Client: The target is the sublancin immunity protein SunI-like PH domain-containing protein from Bacillus: MKIKFTNNEIILSHLFLRIALKKDDIIDVSIPEDYAPSNALLIGSYLKGKDTVMLHTKTQNYYFYIDGDARMFVKKVEDFLQGNL
The starting nanobody, numbered sequentially along its chain, is: QVQLVESGGGLVQAGGSLRLSCAASGSTSSIVFMGWYRQAPGKQRDFLAVIHSNGRIIYADSVKGRFTISRDNAKNTAYLQMNSLKVEDTAVYYCAAATVSNREDLYWGQGTQVTVSS

Predicted starting complex, target first:
């Protein structure tokens, strides 16, 4: 699972799958309390002992495991959405 | 827990305007965002607009320029101003909200019918 930030998009890549999400498509970012949120599509593989991050979008919600600090990743996304880097 | 009640729906002529209200009650201080969706018969529920607690606003392309979302924080109420209404805007309009403790799911109102006649 690879996550790339451009000027205008977050790009989620895993195997054959590539999802490009524009800032204007992303409503919210969070760390979900449930292991498998019912209204979200899992991107990438399970990582034992790691947290997930969920992106709430206009159409499809996505969640994925973060091999790192999920709270720092959420902050990075929040800054990106606000135009702060 | 949050409860949402929509109001302001009705019958309006094409080209007309309508303002919807969504009053939130319960644990309203924890609301992260409020938004509007609609569902026409036989279709999926479509995103229209959202207003985030940090002030960020997002619209669906299909309504950008015609619809305006706003929020009165003192009243815990979101509004949807709908201008230049078209027959294809006919739908049940739903208010939605997410809270800090339940961001992965939305609270939904019961909906208010909007019918646009030609």
């Amino acid at each position: 699972m690879k996550i790339k930030f451009t000027n205008n998009e977050i790009i989620l890549s895993h195997l054959f799958l590539r999802i490009a999400l524009k800032k204007d498509d992303i409503i919210d970012v969070s760390i979900p309390e449930d292991y498998a949120p019912s209204n979200a599509l899992l991107i990438g593989s399970y990582l034992k002992g790691k947290d997930t991050v969920m992106l709430h979008t206009k159409t499809q919600n996505y969640y994925f495991y973060i091999d790192g600090d999920a709270r720092m990743f959420v902050k990075k996304v929040e800054d990106f959405l606000q135009g702060n880097l | 827990q949050v409860q949402l009640v929509e109001s302001g729906g009705g019958l309006v002529q094409a080209g007309g305007s309508l303002r919807l209200s969504c009053a939130a009650s319960g644990s309203t201080s924890s609301i992260v965002f409020m938004g509007w969706y609609r569902q026409a018969p036989g279709k999926q529920r479509d995103f229209l607009a959202v207003i985030h607690s940090n002030g960020r606003i997002i619209y669906a392309d299909s309504v950008k320029g015609r619809f305006t979302i706003s929020r009165d924080n003192a009243k815990n109420t979101a509004y949807l101003q709908m201008n230049s209404l078209k027959v294809e805007d006919t739908a049940v309009y739903y208010c939605a909200a997410a809270t800090v403790s339940n961001r992965e799911d939305l609270y939904w109102g019961q909906g208010t019918q909007v019918t646009v006649s030609s």

Consultant: Every structure and every effect on binding discussed here comes from computation, not measurement.

Client: Does R56V, in the binder's CDR2, make the association less stable?

Consultant: Yes, it is predicted to be far less stable. In the parent, the best design so far, R56 hydrogen-bonds to the backbone of target I26 and I27 and rests against L81. Valine is short and has no side-chain donor, which probably explains why the variant finds no reliable binding pose.

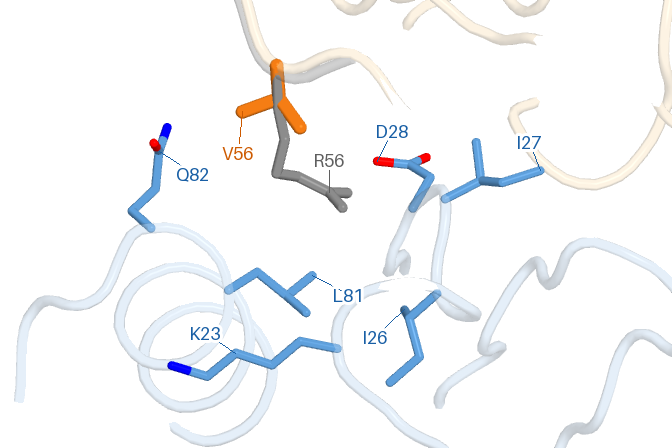
R56V overlaid on the parent's pose near target I26, I27 and L81, with the old side chain gray, the new one orange and target residues blue. Each close-up shows one of several predicted models, with close polar atoms joined by dashes; a bond that most other predictions lack is treated as absent in the text.

Client: If F33M in CDR1 were made along with R103P and L106A in CDR3, would binding suffer?

Consultant: Yes, predicted binding suffers badly. The parent's F33 lies against target I27, D28 and H56, and its L106 also meets H56. R103 forms a salt bridge with target D28 and hydrogen-bonds to the V29 backbone. The variant gives up an aromatic ring, a positive charge and some hydrophobic bulk, and cannot be placed with confidence. No single mutation can be blamed.

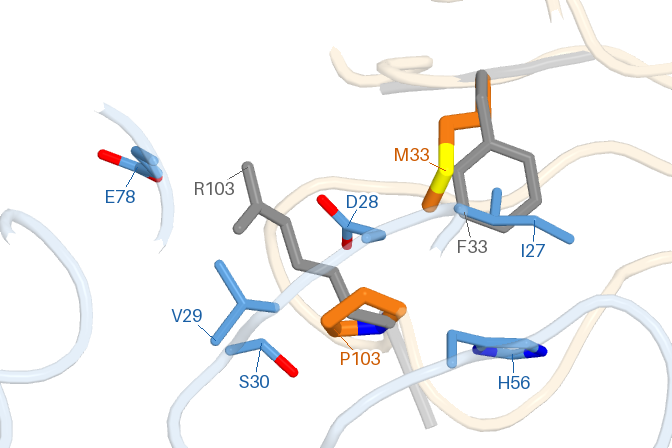
R103P and F33M overlaid on the parent's pose near target I27, D28, V29 and H56.

Client: Is R56Q deleterious to binding?

Consultant: Yes, severely so in the prediction, and no dependable pose emerges. Glutamine can donate hydrogen bonds, but it is shorter than arginine and uncharged. Polarity alone seems insufficient to hold the backbone of target I26 and I27.

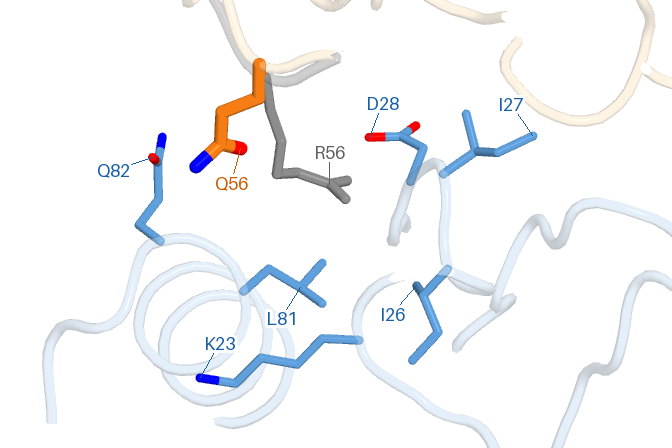
R56Q overlaid on the parent's pose near target I26, I27 and L81.

Client: Should D105N, in CDR3, go into the affinity-maturation round?

Consultant: Yes, it is predicted to boost binding, and it joins the parent. D105 hydrogen-bonds to target N39, whereas N105 makes no consistent contact, so the contacts don't explain the gain. One possibility is that shedding a negative charge helps near the target's acidic loop around D34.

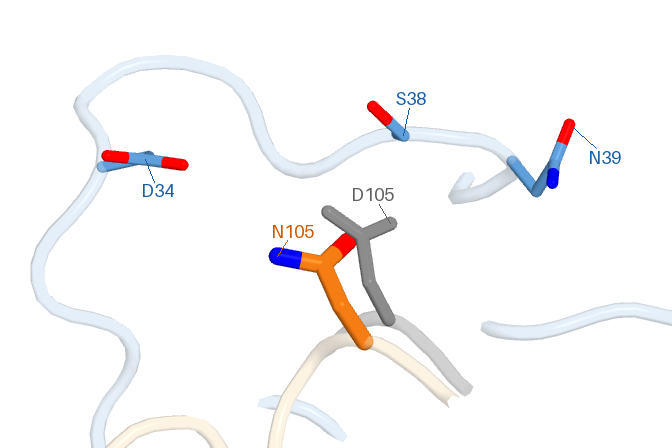
D105N with target D34, S38 and N39.

Client: Does F33L make the association less stable?

Consultant: Yes, the modelled association is much less stable. The binder's F33 covers target I27 and D28, while leucine reaches only D28. Binder I58 also loses touch with I27, and R103 loses its hydrogen bond to the target's V29 backbone. The broad, flat ring seems to seat the neighbouring residues on this strand in a way leucine cannot.

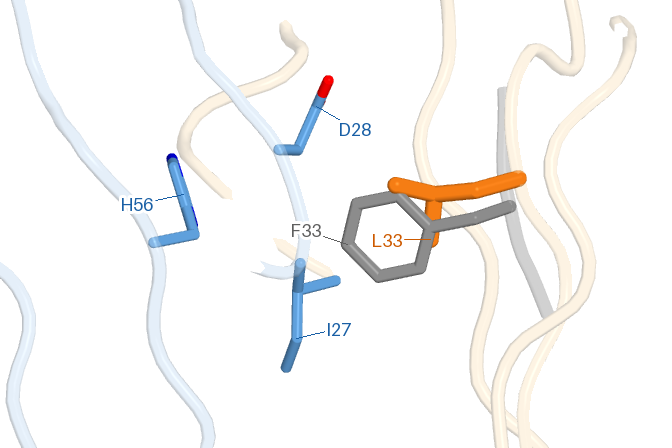
F33L with target I27, D28 and H56.

Client: If V50I were made in CDR2, would binding suffer?

Consultant: Yes, binding is expected to suffer. Either side chain sits against target I27, and binder H52 even gains a hydrogen bond to that residue's backbone. The contacts don't account for the decline, though the extra carbon may crowd a spot that valine already fills.

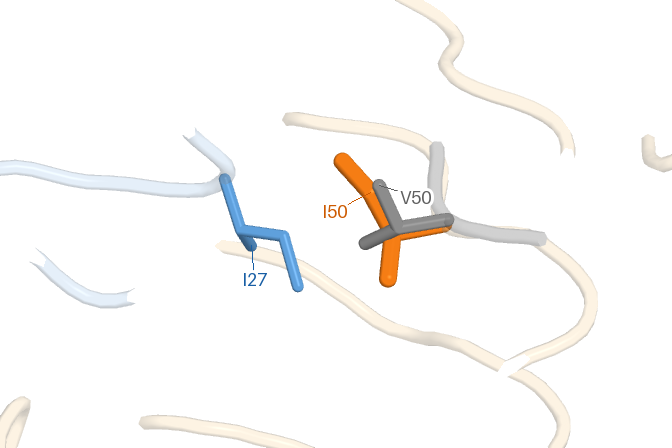
V50I with target I27.

Client: Is R56E deleterious?

Consultant: Yes, it is predicted to be highly deleterious, leaving no trustworthy pose. Arginine's guanidinium suits backbone carbonyl oxygens, its likely partners on target I26 and I27. Glutamate cannot donate to them, and it would bring negative charge close to target D28.

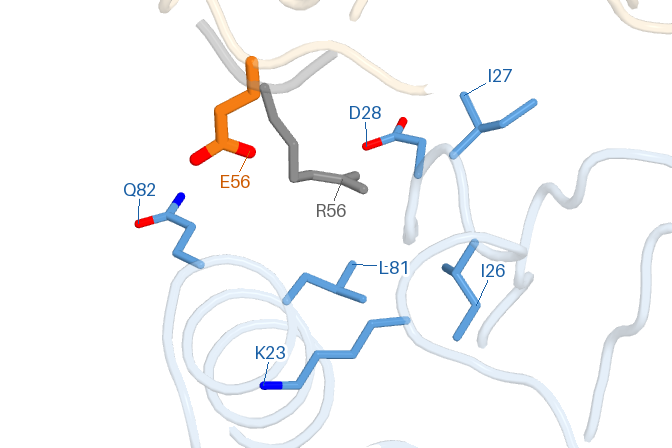
R56E overlaid on the parent's pose near target I26, I27 and D28.

Client: Should L106Q go into the maturation round?

Consultant: It is optional, since predicted binding is about the same, and the parent keeps leucine. L106 leans on target H56, which glutamine only grazes, while binder H52 gains contact with target D28. Either the leucine contributes little or the new contact makes up for it.

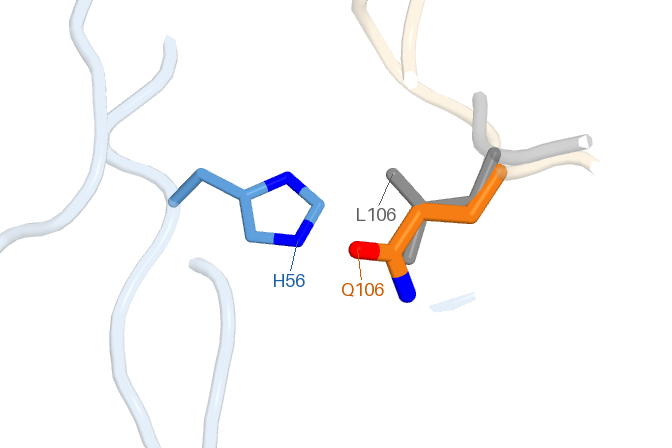
L106Q with target H56.

Client: Does E104T, in CDR3, make the association less stable?

Consultant: No, it is predicted to become more stable, so T104 is carried forward. E104 lies against target P32 and M54 but puts its charge near that of D34. Threonine keeps the packing, adds side-chain hydrogen bonding to target E33, and bonds through its backbone to E33 and N39.

Nearby, binder R103 trades its hydrogen bond to the V29 backbone for one from its own backbone to E33, and N105 now bonds to target D34. Relieving the repulsion probably lets CDR3 settle against the acidic loop.

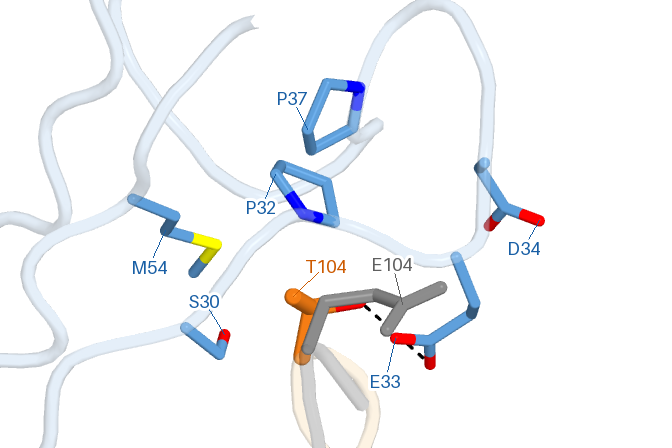
E104T with target P32, E33, D34 and M54.

Client: If N102R were made in CDR3, would binding suffer?

Consultant: Yes, predicted binding falls sharply and the pose becomes uncertain. N102 only brushes target E33, so lost contacts explain little. Arginine might seem a natural partner for that glutamate, but its bulk may not fit, or it may change the shape of CDR3.

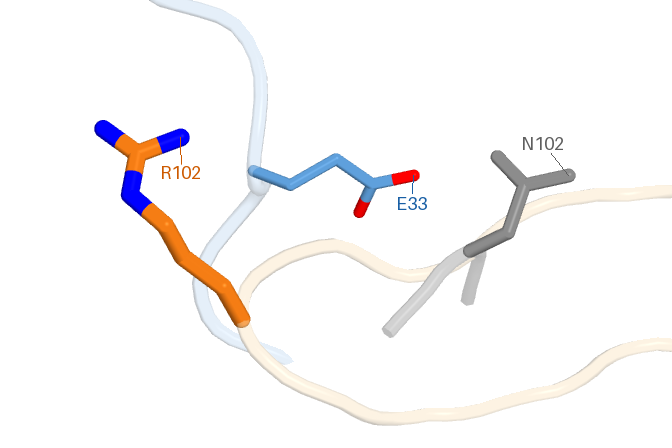
N102R overlaid on the parent's pose near target E33.

Client: Is R103M deleterious?

Consultant: Yes, strongly deleterious by prediction, with no reliable pose. In this parent, R103 lies along target D28 and S30 and forms salt bridges with D28 and the helix residue E78. Methionine offers a long, flexible chain without the charge, which suggests that packing alone is not enough.

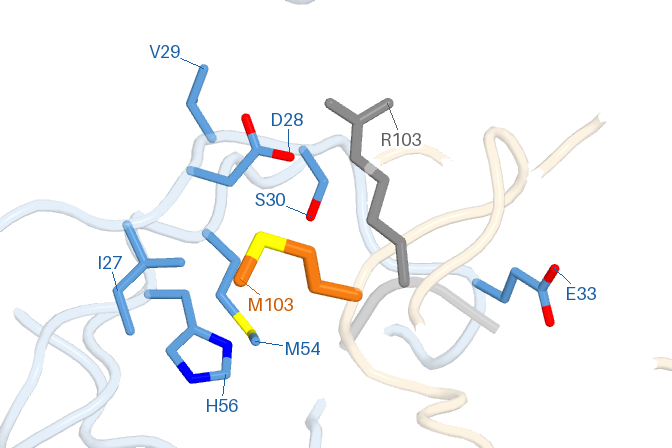
R103M with target D28, V29, S30 and E33.

Client: Should N105Y go into the maturation round?

Consultant: No, it is expected to undermine binding severely. The parent's N105 hydrogen-bonds to target D34, and with tyrosine no convincing pose is found. Tyrosine is neutral and can donate a hydrogen bond too, so the likelier problem is a large ring beside the target's loop.

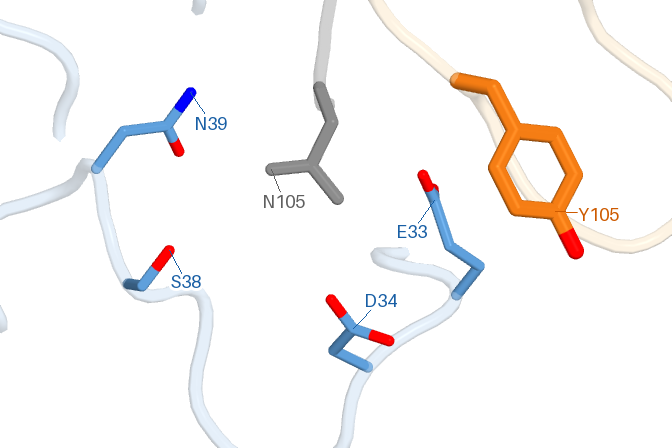
N105Y overlaid on the parent's pose near target E33, D34 and N39.

Client: With N105 and T104 in the parent, does R56Q make the association less stable?

Consultant: Yes, the computed association is again far less stable, and its geometry is unresolved. R56 still holds the backbone of target I26 and I27 and touches L81. The gains in CDR3 apparently cannot substitute for that anchor.

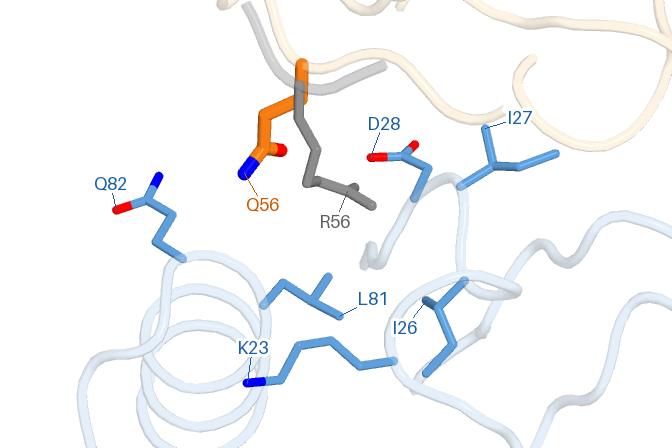
R56Q with target I26, I27 and L81.

Client: If I58D were made in CDR2, would binding suffer?

Consultant: Yes, heavily, according to the prediction, which yields no secure pose. The binder's I58 nestles against target D24, I27 and K58. Aspartate could in principle pair with the lysine, but it would also put a charge beside hydrophobic I27 and acidic D24, and those costs probably dominate.

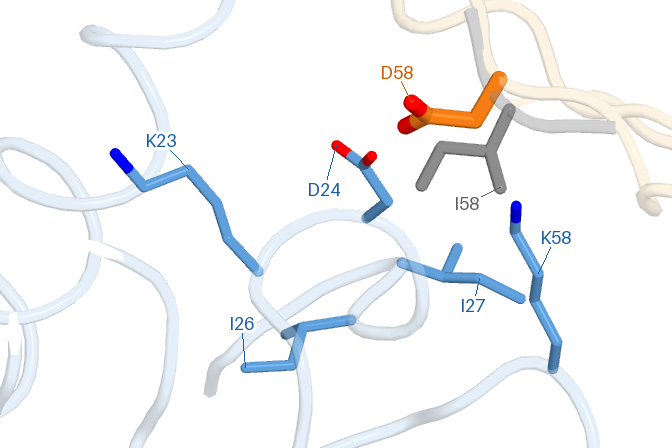
I58D with target D24, I27 and K58.

Client: Is the combination of V50Y, N102Y and L106S deleterious?

Consultant: Yes, it is predicted to be very damaging, and the variant has no well-defined pose. In the parent, V50 meets target I27, N102 skims E33 and L106 meets H56. Tyrosine could crowd either of the first two sites, and serine removes hydrophobic surface at the third. The earlier V50I and N102R results make crowding plausible, but these effects cannot be separated.

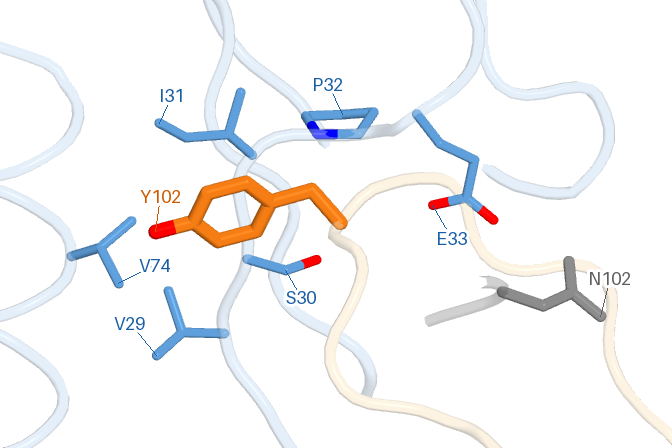
N102Y overlaid on the parent's pose near target S30, P32 and E33.

Client: Should R103Y go into the maturation round?

Consultant: No, it greatly weakens predicted binding and leaves the pose in doubt. Tyrosine has bulk and a hydroxyl, but it cannot reproduce arginine's salt bridges with target D28 and E78. As with methionine, the missing positive charge is the likely cause.

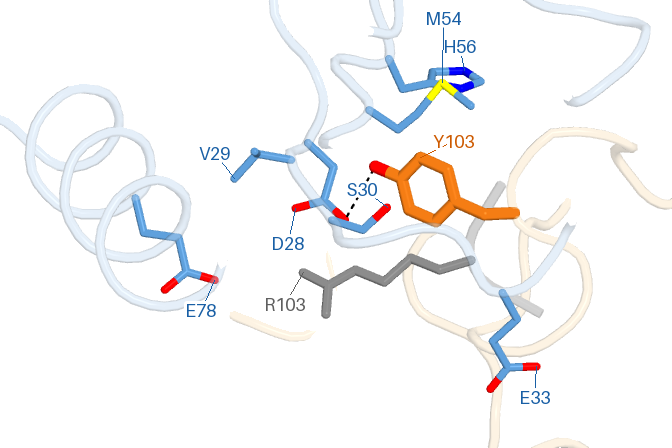
R103Y with target D28, S30 and E78.

Client: Does R56M make the association less stable?

Consultant: Yes, far less stable in the model, with no credible pose. Methionine might imitate arginine's contact with target L81, but it cannot donate hydrogen bonds to the I26 and I27 backbone. Taken with valine, glutamine and glutamate, this suggests the site needs length and a charged donor together.

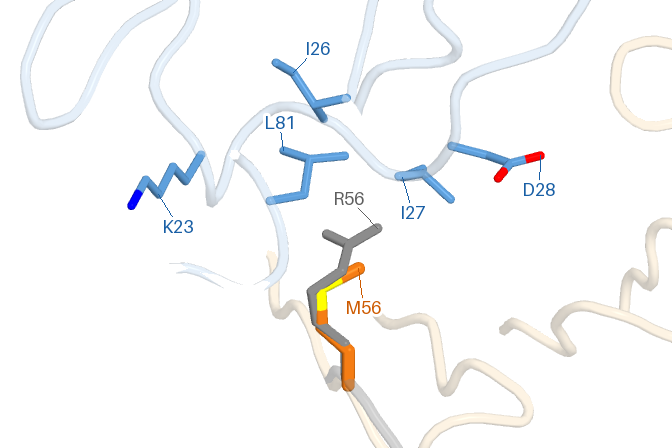
R56M overlaid on the parent's pose near target I26, I27 and L81.

Client: If I58V, N102S and T104S were made together, would binding suffer?

Consultant: No, predicted binding actually improves, and all three are kept. Binder V58 stays against target K58 but gives up D24 and I27. S102, like the asparagine, hardly meets target E33.

S104 retains the packing on target P32 and M54 and the hydrogen bonding to E33. It loses packing on E33 and the bond to N39, but gains a bond to the E33 backbone. Binder R103 also recovers its bond to the target's V29 backbone. Smaller side chains may allow a closer fit, though no one mutation can take the credit.

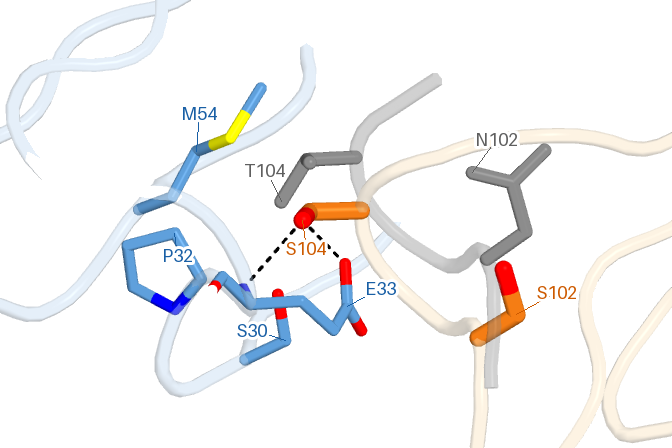
T104S and N102S with target S30, P32, E33 and M54.

Client: Which design is best overall?

Consultant: That last variant, which carries I58V, N102S, E104S and D105N relative to the start. It is predicted to bind far better, with a confidently modelled interface: QVQLVESGGGLVQAGGSLRLSCAASGSTSSIVFMGWYRQAPGKQRDFLAVIHSNGRIVYADSVKGRFTISRDNAKNTAYLQMNSLKVEDTAVYYCAAATVSSRSNLYWGQGTQVTVSS

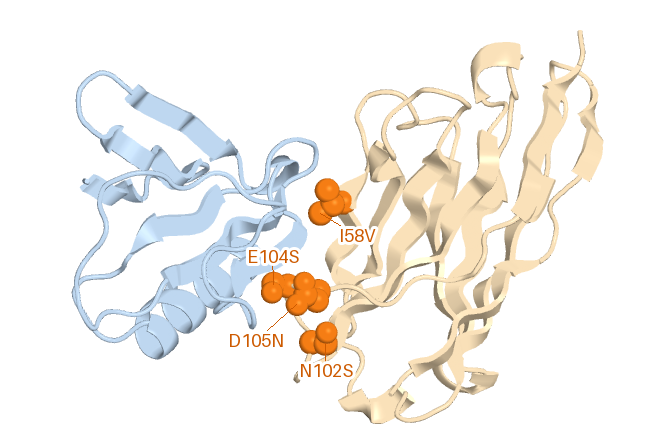
The whole final complex, with the target pale blue, the binder pale orange and side chains that differ from the start as orange spheres.

Client: What does this target want from a binder?

Consultant: The predictions favor arginine at binder positions 56 and 103. R56 grips the backbone of target I26 and I27, and R103 pairs with D28 and E78. No replacement tried at either position is tolerated.

Around target I27, they favor well-fitted hydrophobic side chains: phenylalanine at binder position 33 and valine at 50, supported by F47, with valine or isoleucine at neighbouring 58. Further contacts, untested by mutation, come from binder H52 on target I27 and D28, Y37 on target H56, and Y59 and D61 on target K58.

Facing the target's acidic E33 and D34 loop, they favor compact, neutral, polar residues: serine or threonine at binder position 104, asparagine at 105, and serine or asparagine at 102. Position 106 accepts leucine or glutamine. They disfavor negative charge at binder positions 56, 58, 104 and 105, and added bulk at 50, 102 and 105.